Side-chain replacements in a minibinder against a uracil-DNA glycosylase-like domain

This site poses the problem of gripping a largely polar surface. On the target, a uracil-DNA glycosylase-like domain-containing protein from Pseudomonadota, small residues and glycine-containing loops lie beside asparagines and charged side chains. A binder that covers such groups must compensate for the water it displaces. All structures and binding effects described here come from computation, and none is measured.

Target sequence: MDSLLNKYRNVIQNLPDNCIDEKLIMDRDGKLSIYYAPFEYINPNAKVVIVGITPGRTQMTNALREAQNQLKAGADSHTVLRQAKLTGAFSGTLRNNLINLLDHIGINQWLNIETTGLLFGSMAHLAQTASVLSYPVFVDGKDYNGTPNMLKQPLLKRYLHDHFGNQARELNKAVFIPLGDKTKEALSFLSAEGFIDKDRILGDLPHPSGANAERIAYFLGRKNKDSLSAKTNPEKIDMAKNTLIKQLSIIKGN

Starting 65-residue binder: VADELTPEQLAFLADKFDLSVEEMAAYLDEQHEKFGMTLEEILESFAEESYYYKPDDEVAEYFFN

In the starting model, binder helix 2 presents Y27, E30, Q31, K34 and F35 to the target helix bearing N96, N97 and N100. Binder helix 3 covers target T93 and reaches the loop around S209, while binder F17, D18, L19 and E23 meet the region of target A213, E214 and K223. Each trial modifies the best design so far, called the current lead, and is compared with it.

Trial 1. The E30Q/Y52S/K54Y variant looks like a step backward in predicted binding. In helix 2, Q30 hydrogen-bonds to target N100 and R222 but lacks the charge for the former salt bridge to R222. In helix 3, S52 gives up the tyrosine's packing against target I53, K182 and H207, and Y54 finds no lasting partner. Either loss could contribute.

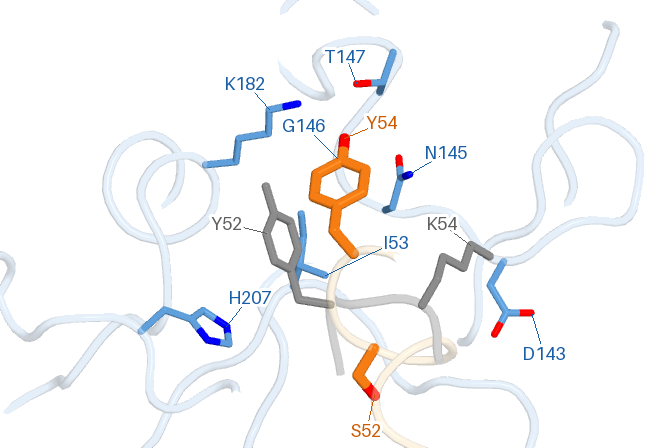
Y52S and K54Y with target I53, N145, K182 and H207; old side chains are gray, new ones orange and target residues blue. Here and below, any dashes link polar atoms that lie close in one sampled model; the discussion ignores those that don't recur across predictions.

Trial 2. Here Y27N/F35L sharply lowers predicted binding. In the current lead, these helix 2 residues lie along the target helix, Y27 hydrogen-bonding to its N97 and F35 resting on its N96, I99 and N100. The variant cannot be placed reliably on the target. Removing both rings plausibly leaves too little surface to cover that helix.

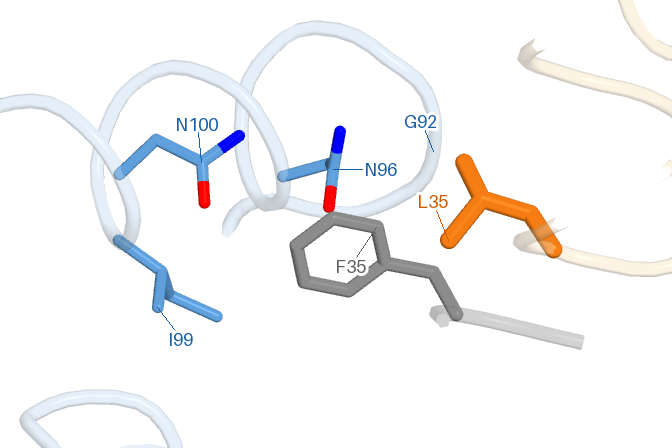
F35L with target G92, N96, I99 and N100.

Trial 3. The binder carrying D18L/E49V/K54R roughly matches the current lead in modelled binding and is not retained. Loop residue L18 loses the salt bridge to target K231 but packs against it, and no longer sets a negative charge beside target E214, so the effects may cancel. In helix 3, V49 loses the hydrogen bonds to target S209 and G210, and R54 makes no stable contact.

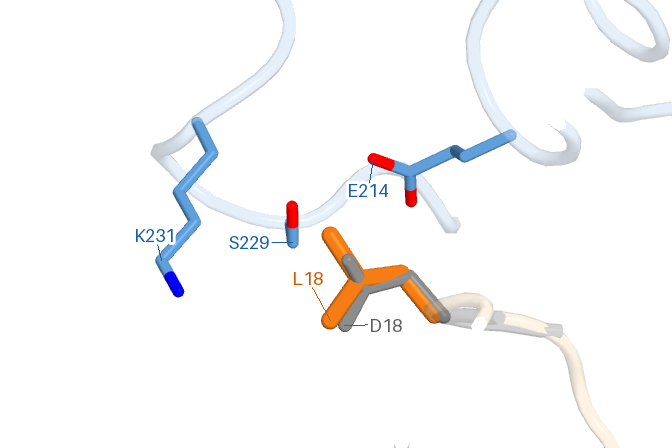
D18L with target E214, S229 and K231.

Trial 4. With D18E/E23Q/F35S, the binder is predicted to rank far below the current lead, and its placement is uncertain. The replacements lengthen the acid that pairs with target K231, neutralize the one that pairs with target K223, and strip the ring from the patch around target I99. Their separate costs are unknown.

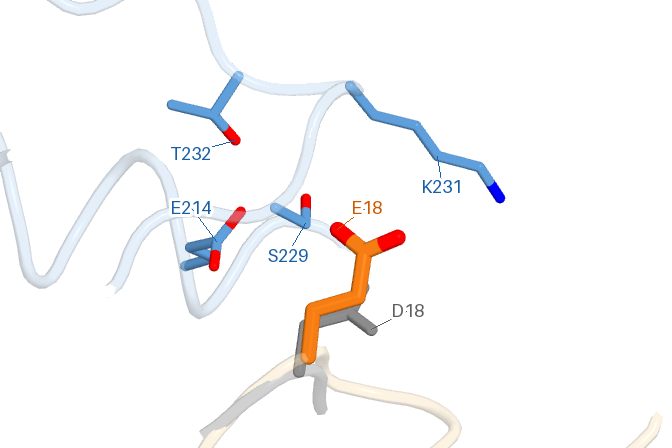
D18E with target E214, S229, K231 and T232.

Trial 5. If S20I is introduced, the target is expected to find the binder a much looser partner. Loop residue S20 only grazes target K223, and the variant has no dependable bound arrangement, so contacts do not explain the drop. A bulky side chain without a hydroxyl may disturb the turn into helix 2.

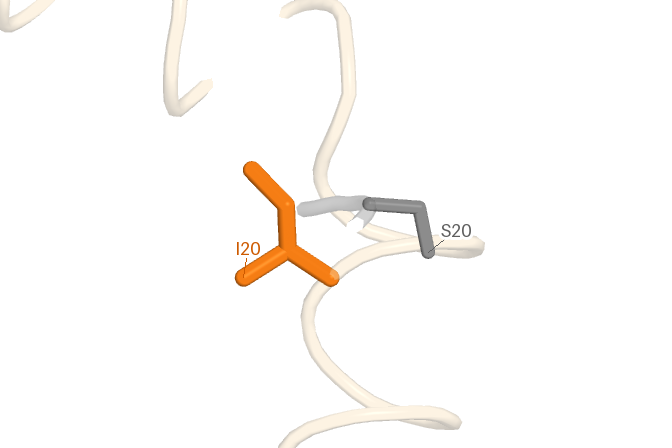
S20I laid onto the earlier design's pose, with no target residue near enough to draw.

Trial 6. The predicted effect of D57S/E58S on binding is an improvement, and this variant becomes the current lead. Neither helix 4 position holds a target contact before or after, so any benefit of removing the acids is presumably indirect. Elsewhere, binder Y53 gains packing against target A211, and binder Y51 leaves target F90. In the new lead's model, binder Y51 and Y52 lie by target D143 and N145.

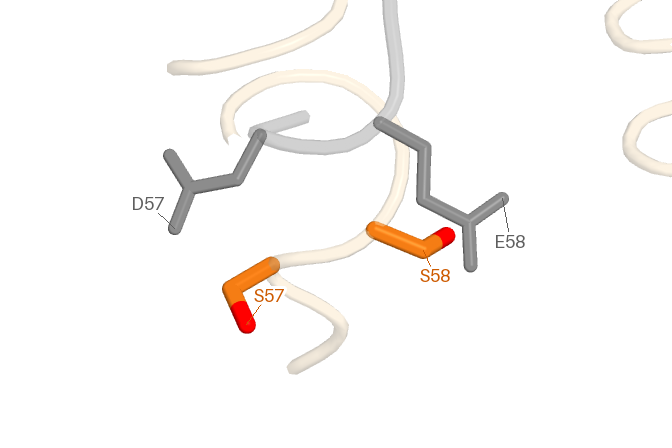
D57S and E58S, with no target residue near enough to draw.

Trial 7. The F35Y/M37F/E49D variant looks like a large step backward in the prediction, which yields no trustworthy complex. In the current lead, E49 hydrogen-bonds to target T93 and the backbone of L94 and G210, a span that aspartate may be too short to bridge. The added hydroxyl at position 35 could also crowd the target helix, as could a ring at loop position 37, where methionine lies against target G92 and T93.

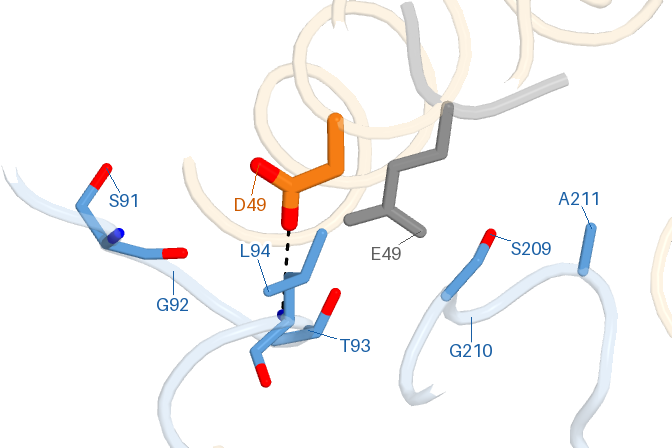
E49D with target T93, L94, S209, G210 and their neighbours.

Trial 8. Here Y52W keeps predicted binding about steady and is not carried forward. The tyrosine contacts target D143 and N145, whereas the tryptophan lies against target G210 and A211 in a shifted pose. Binder Y51 gains packing against target L94, but binder F17, D18 and L19 each lose packing, suggesting an even exchange.

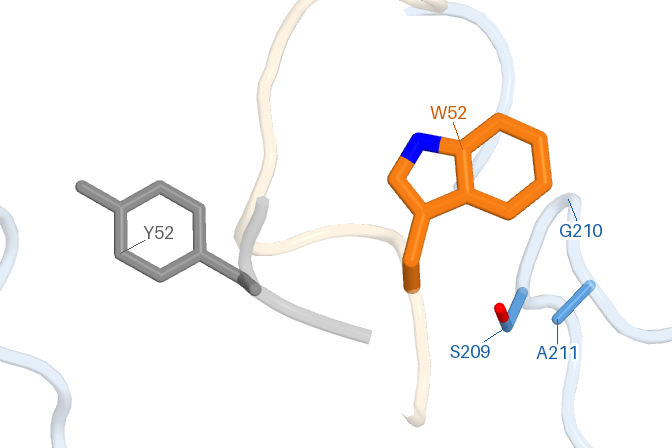
Y52W with target S209, G210 and A211, the old binder laid onto the new pose.

Trial 9. The binder carrying L19M greatly underperforms the current lead in computed binding. In the loop after helix 1, leucine touches target A213 and E214, while methionine keeps only A213. This small change hardly accounts for so large a drop, although branched leucine may brace the loop better than flexible methionine.

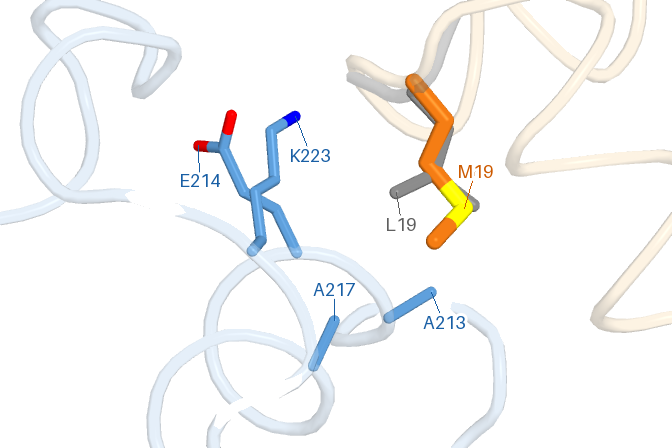
L19M with target A213, E214, A217 and K223.

Trial 10. With I42Y/E49L, the binder ranks far below the current lead in predicted affinity. In helix 3, Y42 still meets target T93, but L49 cannot form the glutamate's hydrogen bonds to target T93, L94 and G210. Binder F17 and Y27 also lose packing. Because valine at position 49 is tolerated in the trial 3 combination, the bulkier Y42 or the changed background may share responsibility.

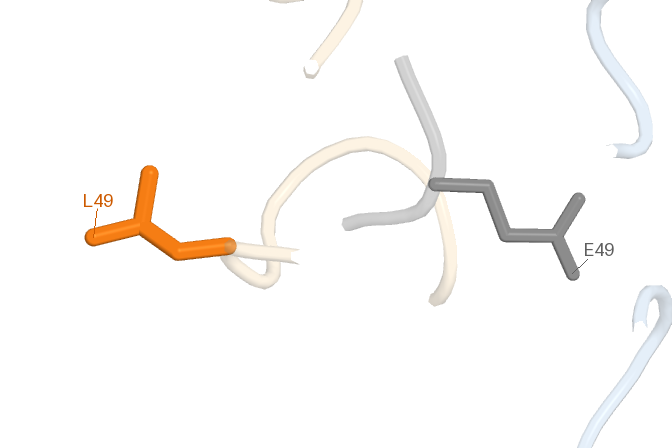
E49L, the old binder laid onto the new pose, with no target residue near enough to draw.

Trial 11. If S20T is introduced, the target is expected to find the binder an essentially unchanged partner, and the current lead stays. S20 has no persistent contact in this lead, and T20 merely brushes target K223. Threonine is branched like the isoleucine of trial 5 but keeps a hydroxyl, suggesting that this loop needs a small polar residue.

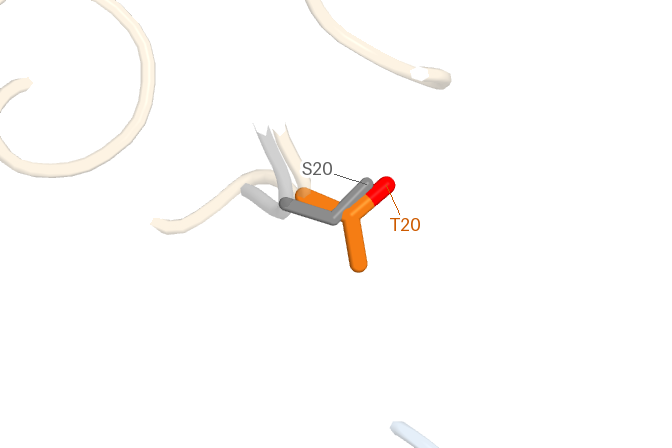
S20T, with no target residue near enough to draw.

Trial 12. The computed effect of M37F/S45E/E49G on binding is a large reduction, with no well-defined complex. All three original residues engage target T93, M37 by packing and S45 and E49 through hydrogen bonds. Glutamate may not fit where serine approaches so closely, and glycine both removes a side chain and tends to weaken a helix. The trial does not separate these effects from that of F37.

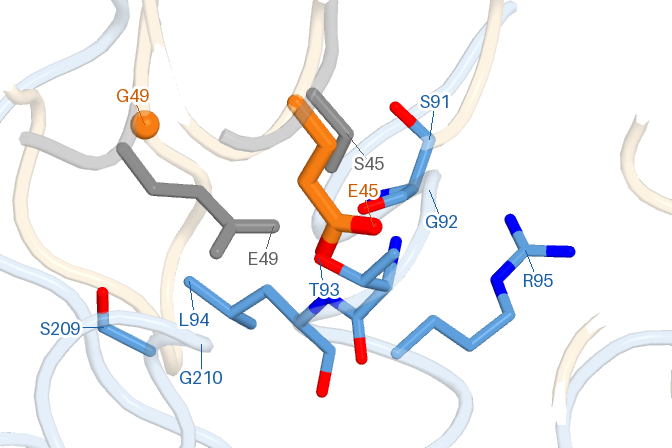
S45E and E49G laid onto the earlier design's pose, with target G92, T93, L94, S209 and G210.

Trial 13. The Q31N/F35H variant looks like a major setback for predicted binding. The shorter N31 keeps its hydrogen bond to target N96 but loses that to N97. H35 hydrogen-bonds to target N96 yet no longer covers I99 and N100. The new polar contact apparently cannot offset the reduced reach and nonpolar packing of helix 2.

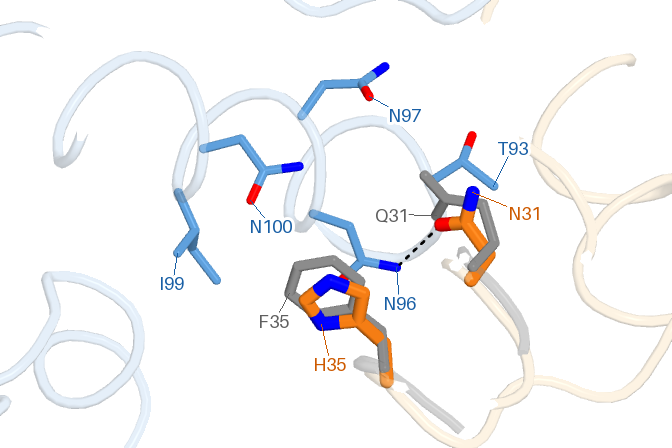
Q31N and F35H with target T93, N96, N97, I99 and N100.

Trial 14. Here D18H/E30K greatly lowers modelled binding. H18 loses the salt bridge to target K231, while K30 loses the hydrogen bond to target N100 and puts a positive charge beside target R222. The pose shifts, separating binder L19 from target A213. Charge repulsion is a likely contributor, though it is not tested alone.

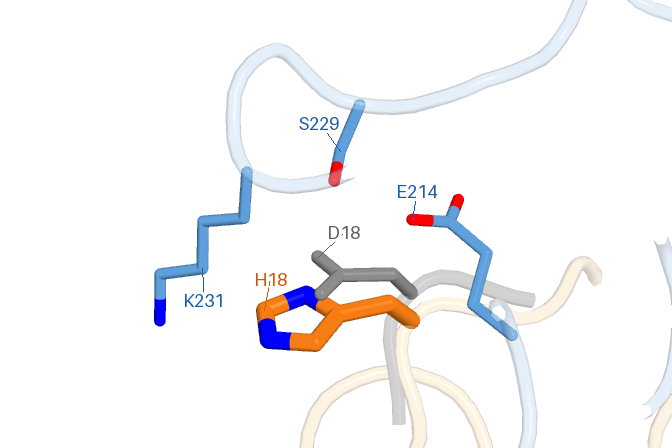
D18H with target E214, S229 and K231.

Trial 15. The binder carrying E30T underperforms the current lead in predicted binding. Short, neutral threonine scarcely reaches target R222 and makes no hydrogen bond to target N100. This single replacement isolates position 30 and supports the inference that glutamate's length and charge suit it, in keeping with trials 1 and 14.

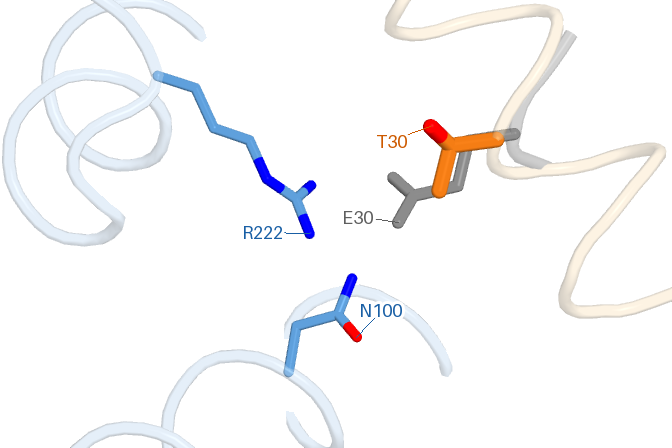
E30T with target N100 and R222.

Trial 16. With Y51K, the binder is predicted to rank above the current lead, and the replacement is kept. In helix 3, Y51 packs against target D143 and forms backbone-mediated hydrogen bonds with D143 and N145, whereas K51 has no lasting contact. The contacts therefore do not explain the gain. Lysine may simply suit an exposed helical position better.

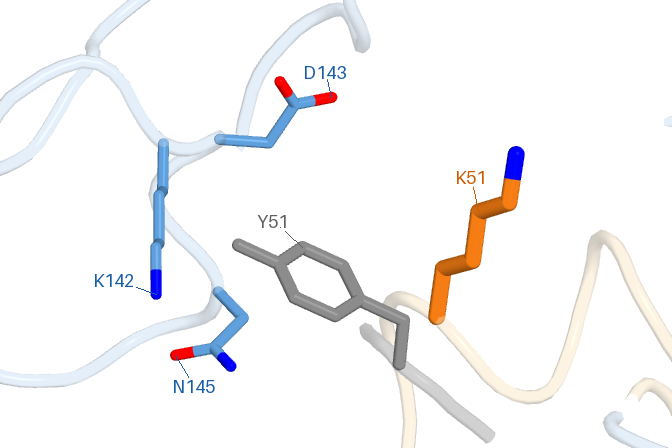
Y51K with target K142, D143 and N145.

Trial 17. If S20T/E48R/P55G is introduced, the target is expected to find the binder a tighter partner, and all three are carried forward. T20 grazes target K223, while R48 in helix 3 and G55 in the following loop lose faint contacts with target T58 and N145, respectively. Elsewhere, binder F17 moves from target G210 to A211, and binder Y27 trades packing against target N97 for A213 and a hydrogen bond to the G210 backbone. Binder I42 leaves target T93. Since S20T alone is neutral in trial 11, an indirect effect of E48R, P55G or both seems plausible.

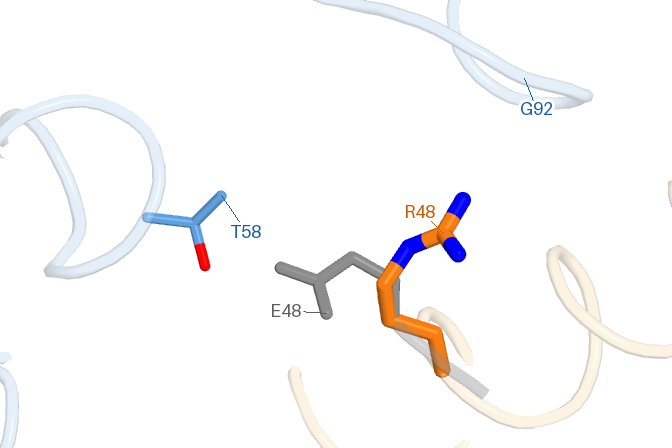
E48R with target T58 and G92.

Trial 18. The predicted effect of E30A/F35L/S50I on binding is a large reduction, and no reliable placement emerges. Alanine cannot reproduce the bonds from E30 to target N100 and R222, and leucine lacks the flat ring that covers target N96, I99 and N100. S50 in helix 3 only skims target A211, and the contribution of isoleucine there is unresolved.

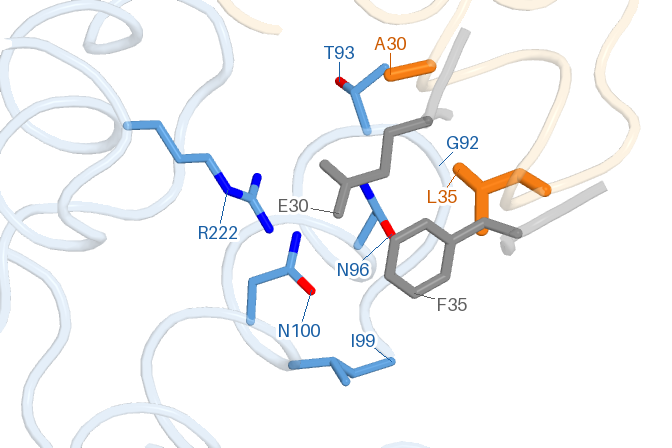
F35L and E30A with target N96, I99, N100 and R222.

The best design overall is that of trial 17, which carries S20T/E48R/Y51K/P55G/D57S/E58S. Its predicted binding is far better than that of the starting design, and its interface is modelled with confidence.

Final sequence: VADELTPEQLAFLADKFDLTVEEMAAYLDEQHEKFGMTLEEILESFARESKYYKGDSSVAEYFFN

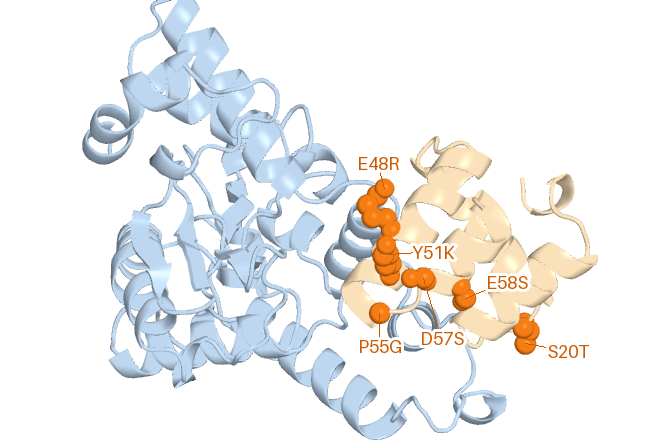
The whole final complex, with the target pale blue, the binder pale orange and side chains that differ from the start as orange spheres.

The predictions favor a binder that preserves the helix 2 face against the target's asparagine-rich helix. Position 30 is best served by a long acid reaching target N100 and R222. Phenylalanine appears preferred at 35, over target N96, I99 and N100, as do tyrosine at 27 and glutamine at 31 for hydrogen bonds to target N97, although these three are changed only in combinations. Leucine is favored at 19, against target A213, with serine or threonine at 20. Around target T93, the favored set is flexible M37, small polar S45 and hydrogen-bonding E49, though one combination tolerates the loss of E49.

The predictions argue against shortening, neutralizing or reversing the acid at binder position 30, replacing F35, placing methionine at 19 or isoleucine at 20, and probably against adding bulk around target T93. The computed gains arise at the binder's periphery, through sets of replacements that make it less negative while forming no stable target contacts of their own.